# Shaping a minibinder for a Chromobacterium DNA-binding protein

Target, a DNA-binding protein from Chromobacterium (possibly one domain of it): MTYPTKCQYTVRPTLSTDEFAKAVGLRSPSIRKSYSRKGHALGIQPIKLPNGKLRWPLDKIEQLLTGAQQ

Starting binder, 90 residues: SSSVGFKVEIFLGPFSNTLDVVLVRKDDPSKVLLLTVTFDKVNEAKKVDVEAEKKGDKYLATLTLLDKDGNELATKSGIVSDDYVVFTIN

The predicted pose of the binder on its target:
């Protein structure tokens, strides 16, 4: 027997690379270069989507901008 | 329940009013679906119910967007098949 499988998933707020760059006052190429070289930018690791698009975790960015880091 | 399981990750783009839903078939991880939903109140979405039903050789995917209290914000449905898998790889 086959019937619909329903699962609930939590939404993860993220920014594009262009949005991240604007938020932190940098240019997108600088962030992309840092990611290419180090796997992160400003200490933040993005999620890479299947289409190659990068998603930058908003909670980490907000922590950076408020100065509330460990 | 469906015999086909998916790994699901859901990413909100609050400034572009987008929700990116990535479904990866657990039985064949090379089969990846990317669904993008755009609507005005996407920023209120905190949870998404994902339902996938096999229809012949395709899948009917139904996304129900929920706020933090579980109230329905929107429901979006689409037919997804291997022929329409959105992917890009660097």
């Amino acid at each position: 027997m086959t019937y619909p499988t329903k699962c609930q998933y939590t939404v993860r707020p993220t920014l594009s690379t262009d949005e991240f760059a604007k938020a932190v006052g940098l240019r997108s190429p600088s962030i992309r270069k840092s990611y290419s070289r180090k796997g992160h930018a400003l200490g933040i690791q993005p999620i890479k989507l299947p289409n190659g698009k990068l998603r930058w975790p908003l909670d980490k960015i907000e922590q950076l901008l408020t100065g509330a880091q460990q | 329940s469906s015999s086909v399981g998916f790994k699901v990750e859901i990413f909100l783009g609050p400034f572009s009013n987008t929700l990116d839903v990535v479904l990866v078939r657990k039985d064949d991880p090379s089969k990846v679906l990317l669904l993008t939903v755009t609507f005005d109140k996407v920023n209120e979405a905190k949870k998404v119910d994902v339902e996938a039903e096999k229809k012949g050789d395709k899948y009917l995917a139904t996304l129900t967007l929920l706020d933090k209290d579980g109230n329905e914000l929107a429901t979006k449905s689409g037919i997804v098949s291997d022929d329409y898998v959105v992917f890009t790889i660097n």

The site centres on an extended stretch of the target, C7 to T14, which forms backbone hydrogen bonds with binder strands 1 and 4. Target L15 and E19 lie beside a binder loop, and target I47 and L49 to N51 meet the binder's sheet. Nothing here is measured in a lab: the structures are computed, and each effect is called from a model's assessment of the interface.

Every edit is to the binder, and each design is built on and compared with the incumbent, the best so far.

## The N-terminus, strand 4 and the loop after strand 1

Does S2A impair predicted binding? Binder S2, near the N-terminus, only grazes target T2 and Y3.

Result: No; predicted binding is left intact, and the incumbent stays. A2 has no lasting target contact, so the serine hydroxyl probably adds little.

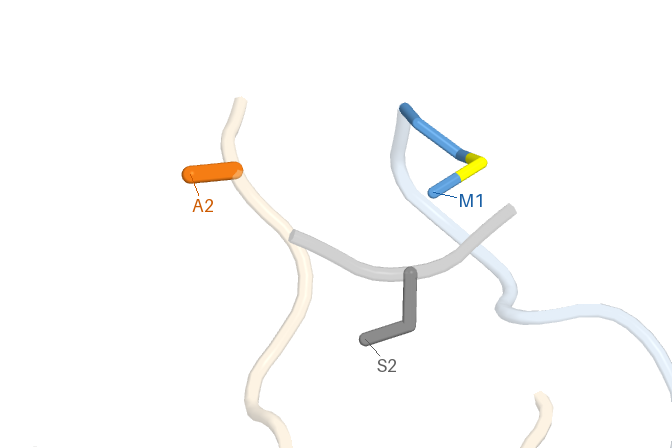
S2A near target M1, with the old binder overlaid on the new pose, the old side chain gray, the new one orange and target residues blue. Dashes in these pictures mark polar contacts in a single prediction; the description keeps to bonds found in a majority of the models.

How would V50N change modelled engagement? Binder V50, in strand 4, pairs its backbone with target C7 and packs against target Y9.

Result: It weakens modelled engagement and is dropped. The model cannot place the binder with confidence. Polar asparagine is probably a poor partner for the tyrosine ring, and it favors strands less than valine does.

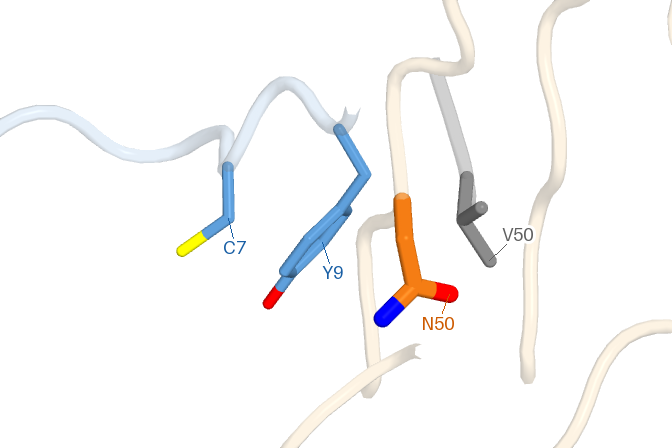
V50N with target C7 and Y9.

Good or bad for predicted binding: S16A? Binder S16, in the loop after strand 1, just brushes target E19.

Result: Bad; no reliable pose emerges, and the edit is discarded. So faint a contact does not explain this, though the hydroxyl may help shape the loop.

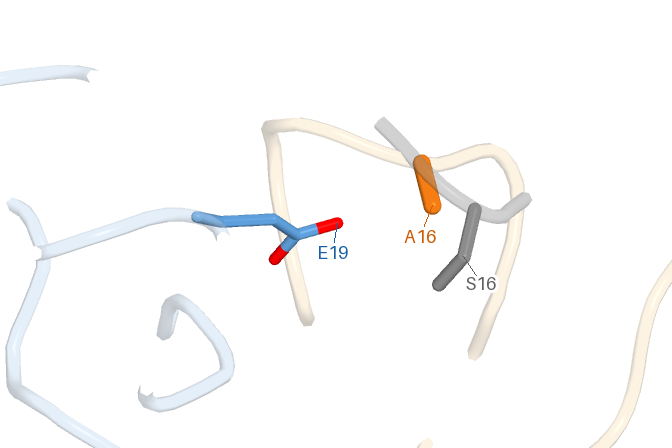
S16A, overlaid on the earlier pose, with target E19.

Does K47Y+D49E impair predicted binding? In binder strand 4, K47 rests on target Q8. Binder D49 packs against target K6 and Q8, with a salt bridge to the first and a hydrogen bond to the second.

Result: No; predicted binding is about the same, so the incumbent stands. The packing and salt bridge survive, while the hydrogen bond goes. Glutamate keeps the negative charge, which may suffice beside the lysine.

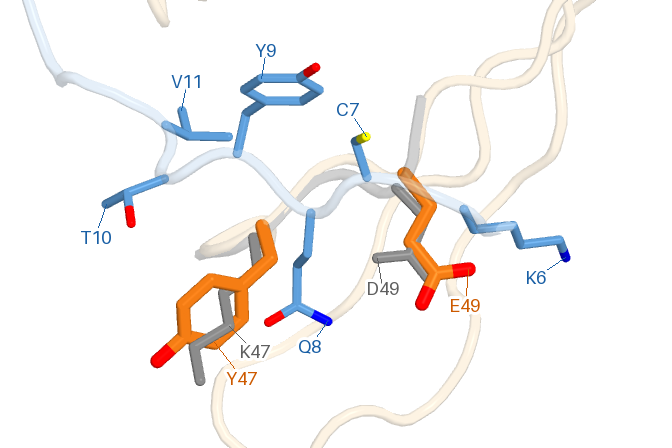
K47Y+D49E along target K6 to V11.

How would F15M+E51W change modelled engagement? Binder loop residue F15 lies against target L15 and E19, while binder E51, in strand 4, skims target T5.

Result: It leaves modelled engagement essentially unchanged and is not kept. M15 retains only target E19, and W51 packs on target K6. Both edits may be harmless, or their effects may cancel.

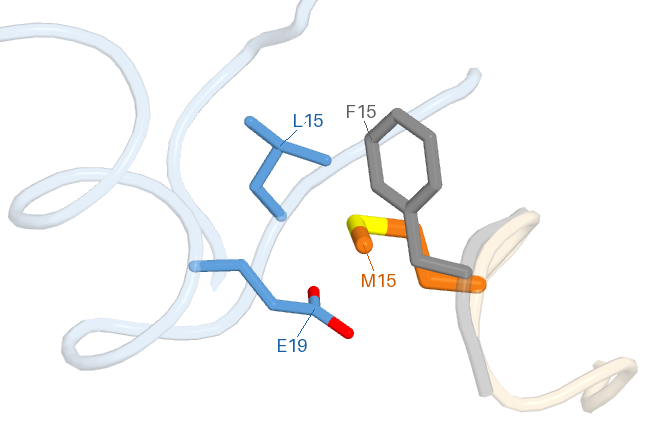
F15M with target L15 and E19.

Good or bad for predicted binding: F15Q? This again replaces the binder ring that covers target L15 and E19.

Result: Bad, and the incumbent stays. The pose becomes uncertain. Since similarly sized methionine is tolerated, at least alongside E51W, nonpolar character seems to matter here.

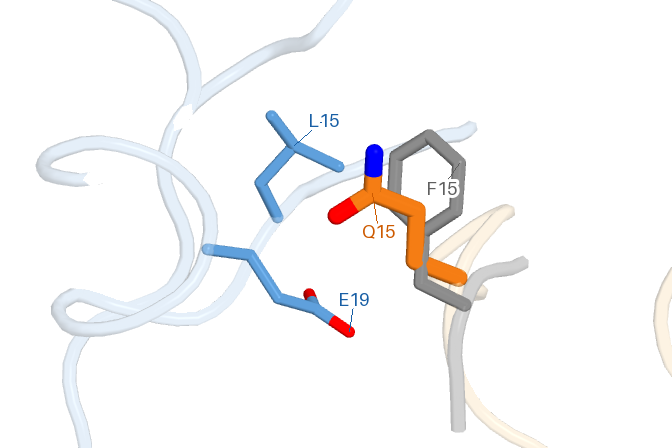
F15Q with target L15 and E19.

## The binder's sheet and its outlying loops

Does F11Q+P14Q impair predicted binding? Binder F11, in strand 1, nestles among target R12, T14, I47 and L49. Binder loop residue P14 touches target L15.

Result: Yes, predicted binding is impaired, and the pair is rejected. No dependable pose is found. Losing a ring that bridges two target segments is a plausible cause, but the proline edit could also contribute.

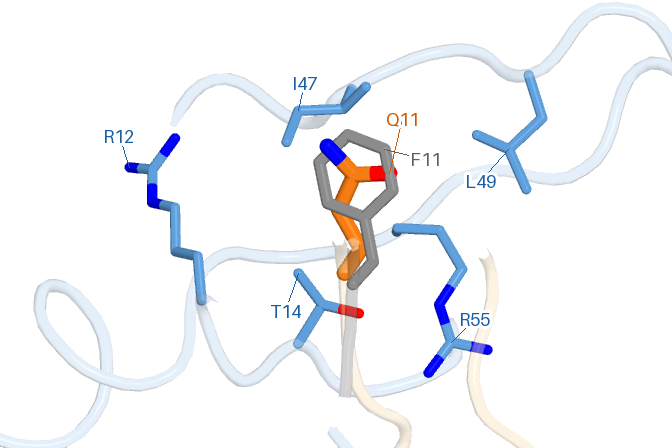
F11Q with target R12, T14, I47, L49 and R55.

How would S2N+D83G change modelled engagement? Binder S2 grazes target T2 and Y3, and binder loop residue D83 has no consistent target contact.

Result: It strengthens modelled engagement, and this design becomes the incumbent. Neither new residue holds a target contact, so the contacts leave the gain unexplained.

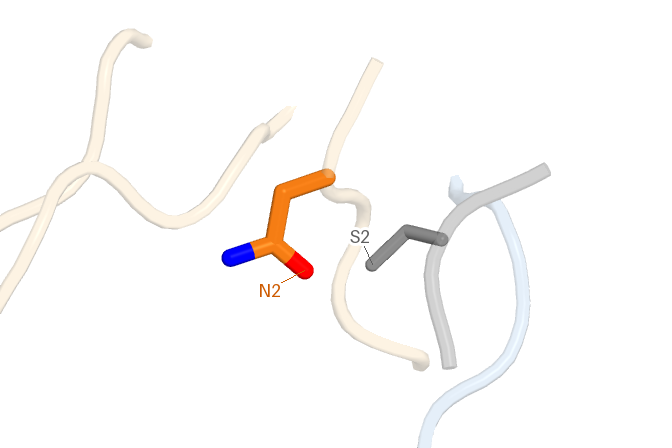
S2N, with the old binder overlaid on the new pose and no target residue near enough to draw.

Good or bad for predicted binding: L12M+D27N? Binder L12, in strand 1, packs on target V11 and hydrogen-bonds through its backbone to target R12 and T14. Binder D27 is a loop residue without steady target contact.

Result: Bad, so neither edit is kept. M12 preserves those contacts and adds target P13, while N27 makes none. The contacts do not account for the decline.

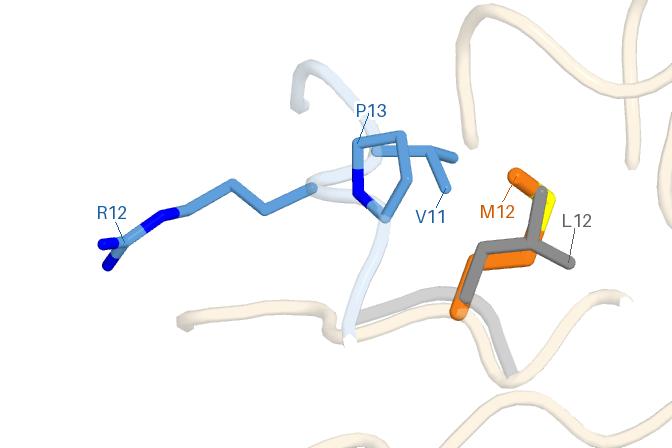
L12M with target V11, R12 and P13.

Does V22F+D49S impair predicted binding? Binder V22, in strand 2, sits against target P50, and in this incumbent binder D49 packs on target Q8.

Result: Yes, predicted binding is severely impaired, and the pair is dropped. The model settles on no convincing pose. Phenylalanine may crowd the proline, or serine may lack the reach and charge that aspartate and glutamate share.

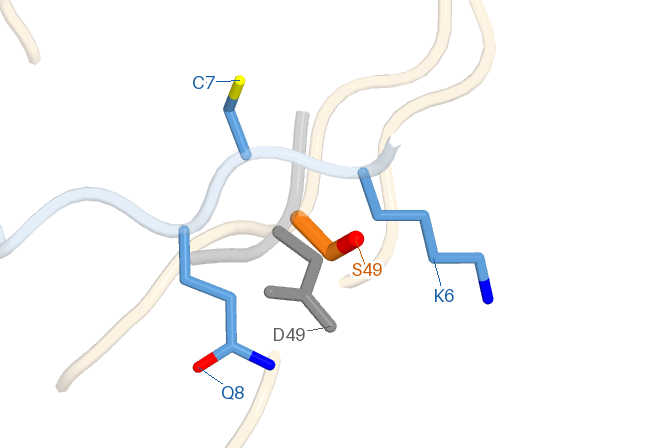
D49S with target K6, C7 and Q8.

## The N-terminal loop and the paired strands

How would G5P change modelled engagement? Binder G5, in the N-terminal loop, has no stable target contact.

Result: It strengthens modelled engagement and joins the incumbent. P5 makes no steady contact either, but neighboring binder V4 now packs on target T5 and Y9. Proline restricts the backbone and probably holds that neighbor in place.

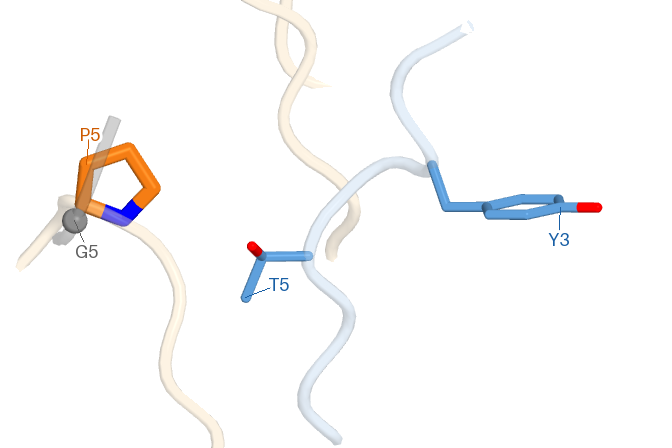
G5P with target Y3 and T5.

Good or bad for predicted binding: G13Y+A52H? Binder G13, in strand 1, lightly touches target T14 and R55. Binder A52, in strand 4, pairs its backbone with target T5.

Result: Bad; the incumbent stands. Y13 packs on target R55, and H52 adds packing and a hydrogen bond at target T5. However, binder V4, D20 and L34 lose target Y9, L49 and N51 respectively, suggesting that the extra bulk shifts the fit.

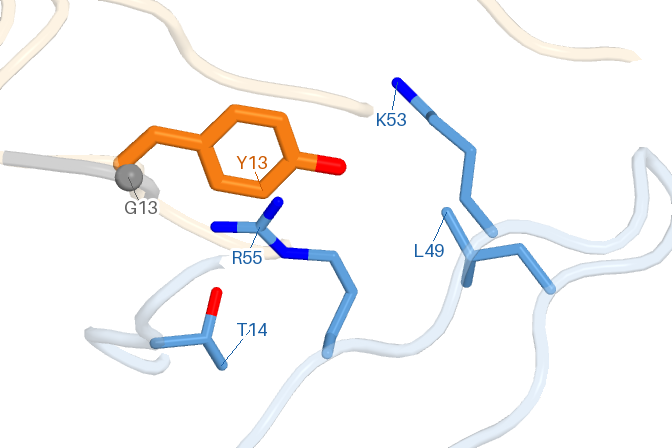
G13Y with target T14, L49, K53 and R55.

Does V4Y+L12T impair predicted binding? Binder V4 lies on target T5, K6 and Y9. Binder L12 packs on target V11 and bonds through its backbone to target R12 and T14.

Result: Yes, predicted binding is impaired, and both edits are set aside. Y4 adds target C7, T12 keeps leucine's contacts, and binder P14 gains target L15 and L58. These contacts do not explain the loss, though threonine offers less nonpolar surface than leucine.

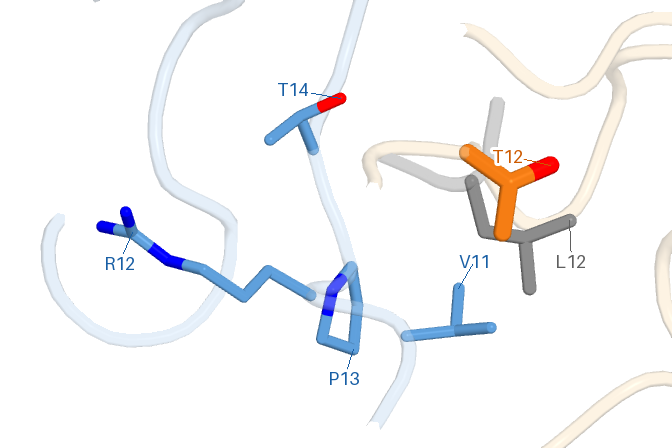
L12T with target V11 to T14.

How would F6M+A52M change modelled engagement? Binder F6, in strand 1, skirts target Y9, and binder A52 pairs with the backbone of target T5.

Result: It weakens modelled engagement sharply and is rejected. M52 keeps the pairing, but M6 has no steady contact, binder V4 loses target Y9, and binder L19 loses target V11. The ring may brace the binder's fold, or position 52 may lack room.

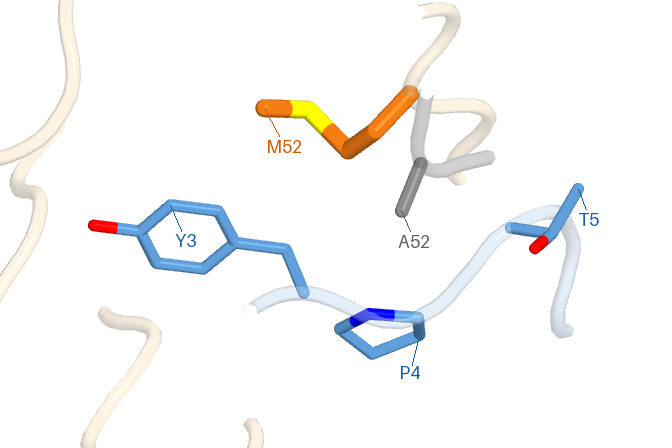
A52M with target Y3, P4 and T5.

Good or bad for predicted binding: V4L+P14V? Binder V4 packs on target T5, K6 and Y9, while binder P14 now only brushes target T14 and L58.

Result: Good, and both edits enter the incumbent. L4 covers target T5, C7 and Y9. V14 packs on target P13 and L58 and gains a backbone hydrogen bond with target T14. Unlike proline, valine has a backbone NH, which may extend the strand pairing, though either edit could drive the gain.

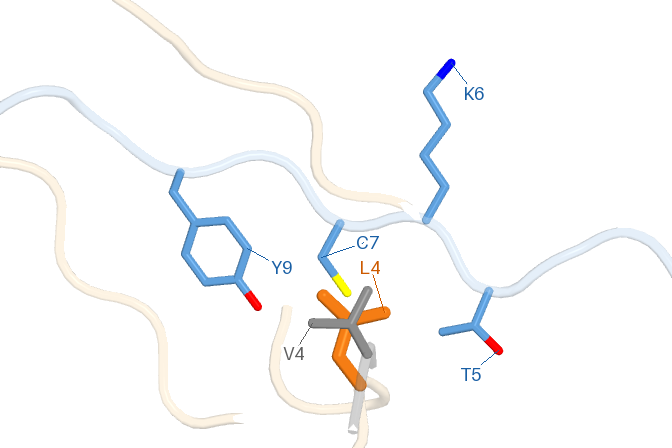
V4L with target T5, K6, C7 and Y9.

## Strands 4 and 5

Does A61V impair predicted binding? Binder A61, in strand 5, makes no sustained target contact.

Result: No, it improves predicted binding and is carried forward. V61 also stays off the target, but binder D49 gains packing on target Q8, and binder Y84 hydrogen-bonds to the backbone of target P50. Valine favors strands and may steady the sheet.

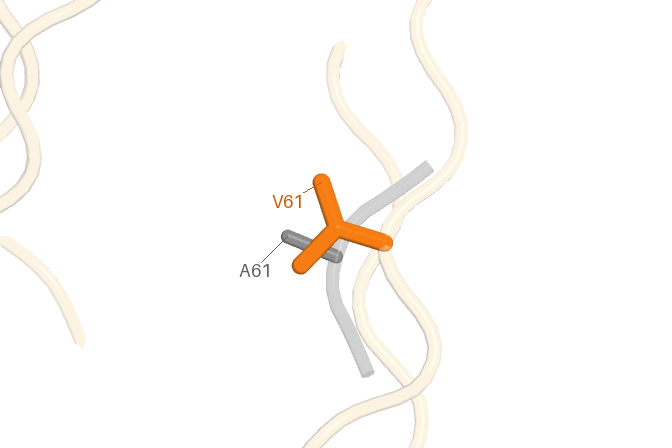
A61V, with no target residue near enough to draw.

How would D49E alone change modelled engagement? Binder D49 packs on target K6 and Q8 and hydrogen-bonds to the latter.

Result: It leaves modelled engagement much as it is, so aspartate stays. E49 keeps its packing but loses the hydrogen bond, and binder K47 slips off target Q8. Those two contacts appear dispensable.

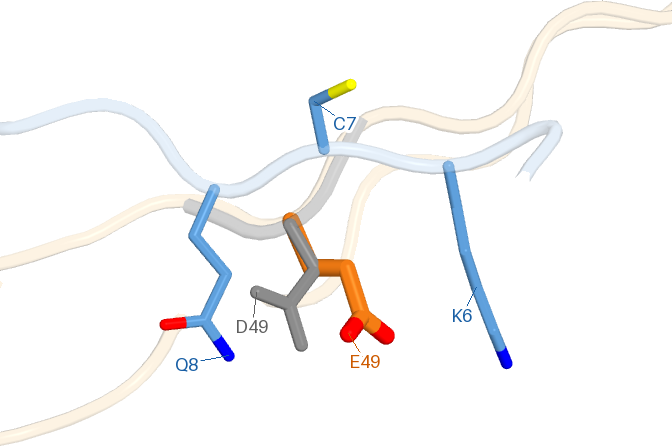
D49E with target K6, C7 and Q8.

Good or bad for predicted binding: L4S+V48E? Binder L4 covers target T5, C7 and Y9, and binder V48, in strand 4, pairs its backbone with target Y9.

Result: Very bad, and the incumbent remains. S4 has no steady hold, E48 merely grazes target Y9 and V11, and binder A52 loses its pairing with target T5. Polar replacements probably disrupt both packing and strand pairing, though the edits are not separated.

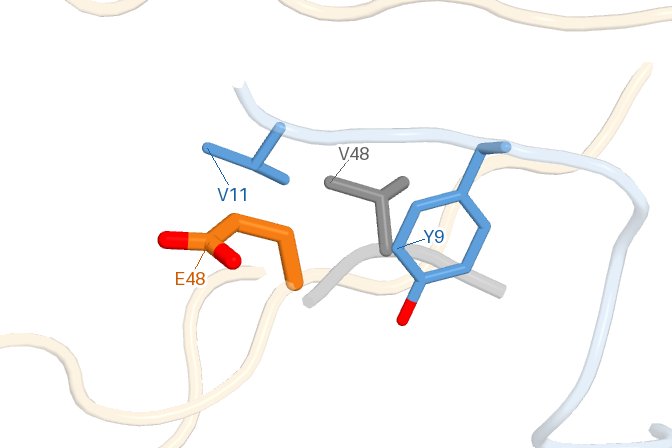
V48E with target Y9 and V11.

## What this target wants

The best design overall carries S2N+V4L+G5P+P14V+A61V+D83G. It is predicted to bind far better than the start, with a confidently modelled interface.

Its sequence: SNSLPFKVEIFLGVFSNTLDVVLVRKDDPSKVLLLTVTFDKVNEAKKVDVEAEKKGDKYLVTLTLLDKDGNELATKSGIVSDGYVVFTIN

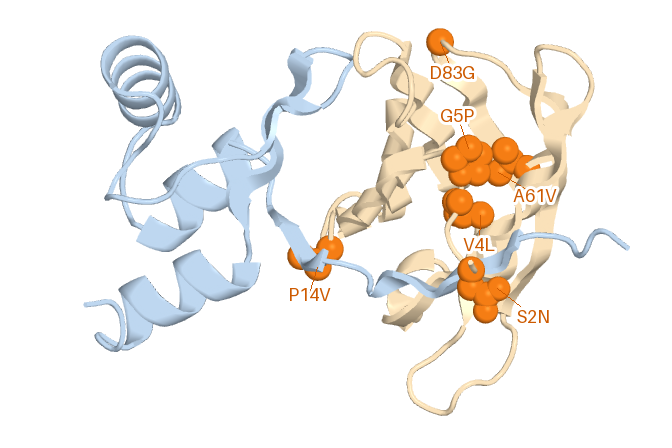
The final complex, with the target pale blue, the binder pale orange and side chains that differ from the start as orange spheres.

The predictions favor backbone pairing along target T5 to T14, supplied by binder positions 10, 12 and 14 and by 46, 48, 50 and 52. Nonpolar binder side chains accompany it: L4, V8, I10 and V50 around target Y9, L12 on target V11, F11 against target I47 and L49, V14 on target L58, and F15 on target L15. Binder V22, V32, L34 and Y84 gather around target P50. Either acidic residue suits binder position 49, while P5 and V61 seem to help indirectly.

The predictions disfavor polar amides at binder positions 15 and 50, and alanine at 16. Paired edits argue, less certainly, against polar residues at 4, 11 and 48, replacing F6 or L12, and adding bulk at 13, 22 or 52. Extra contacts alone do not ensure a better prediction.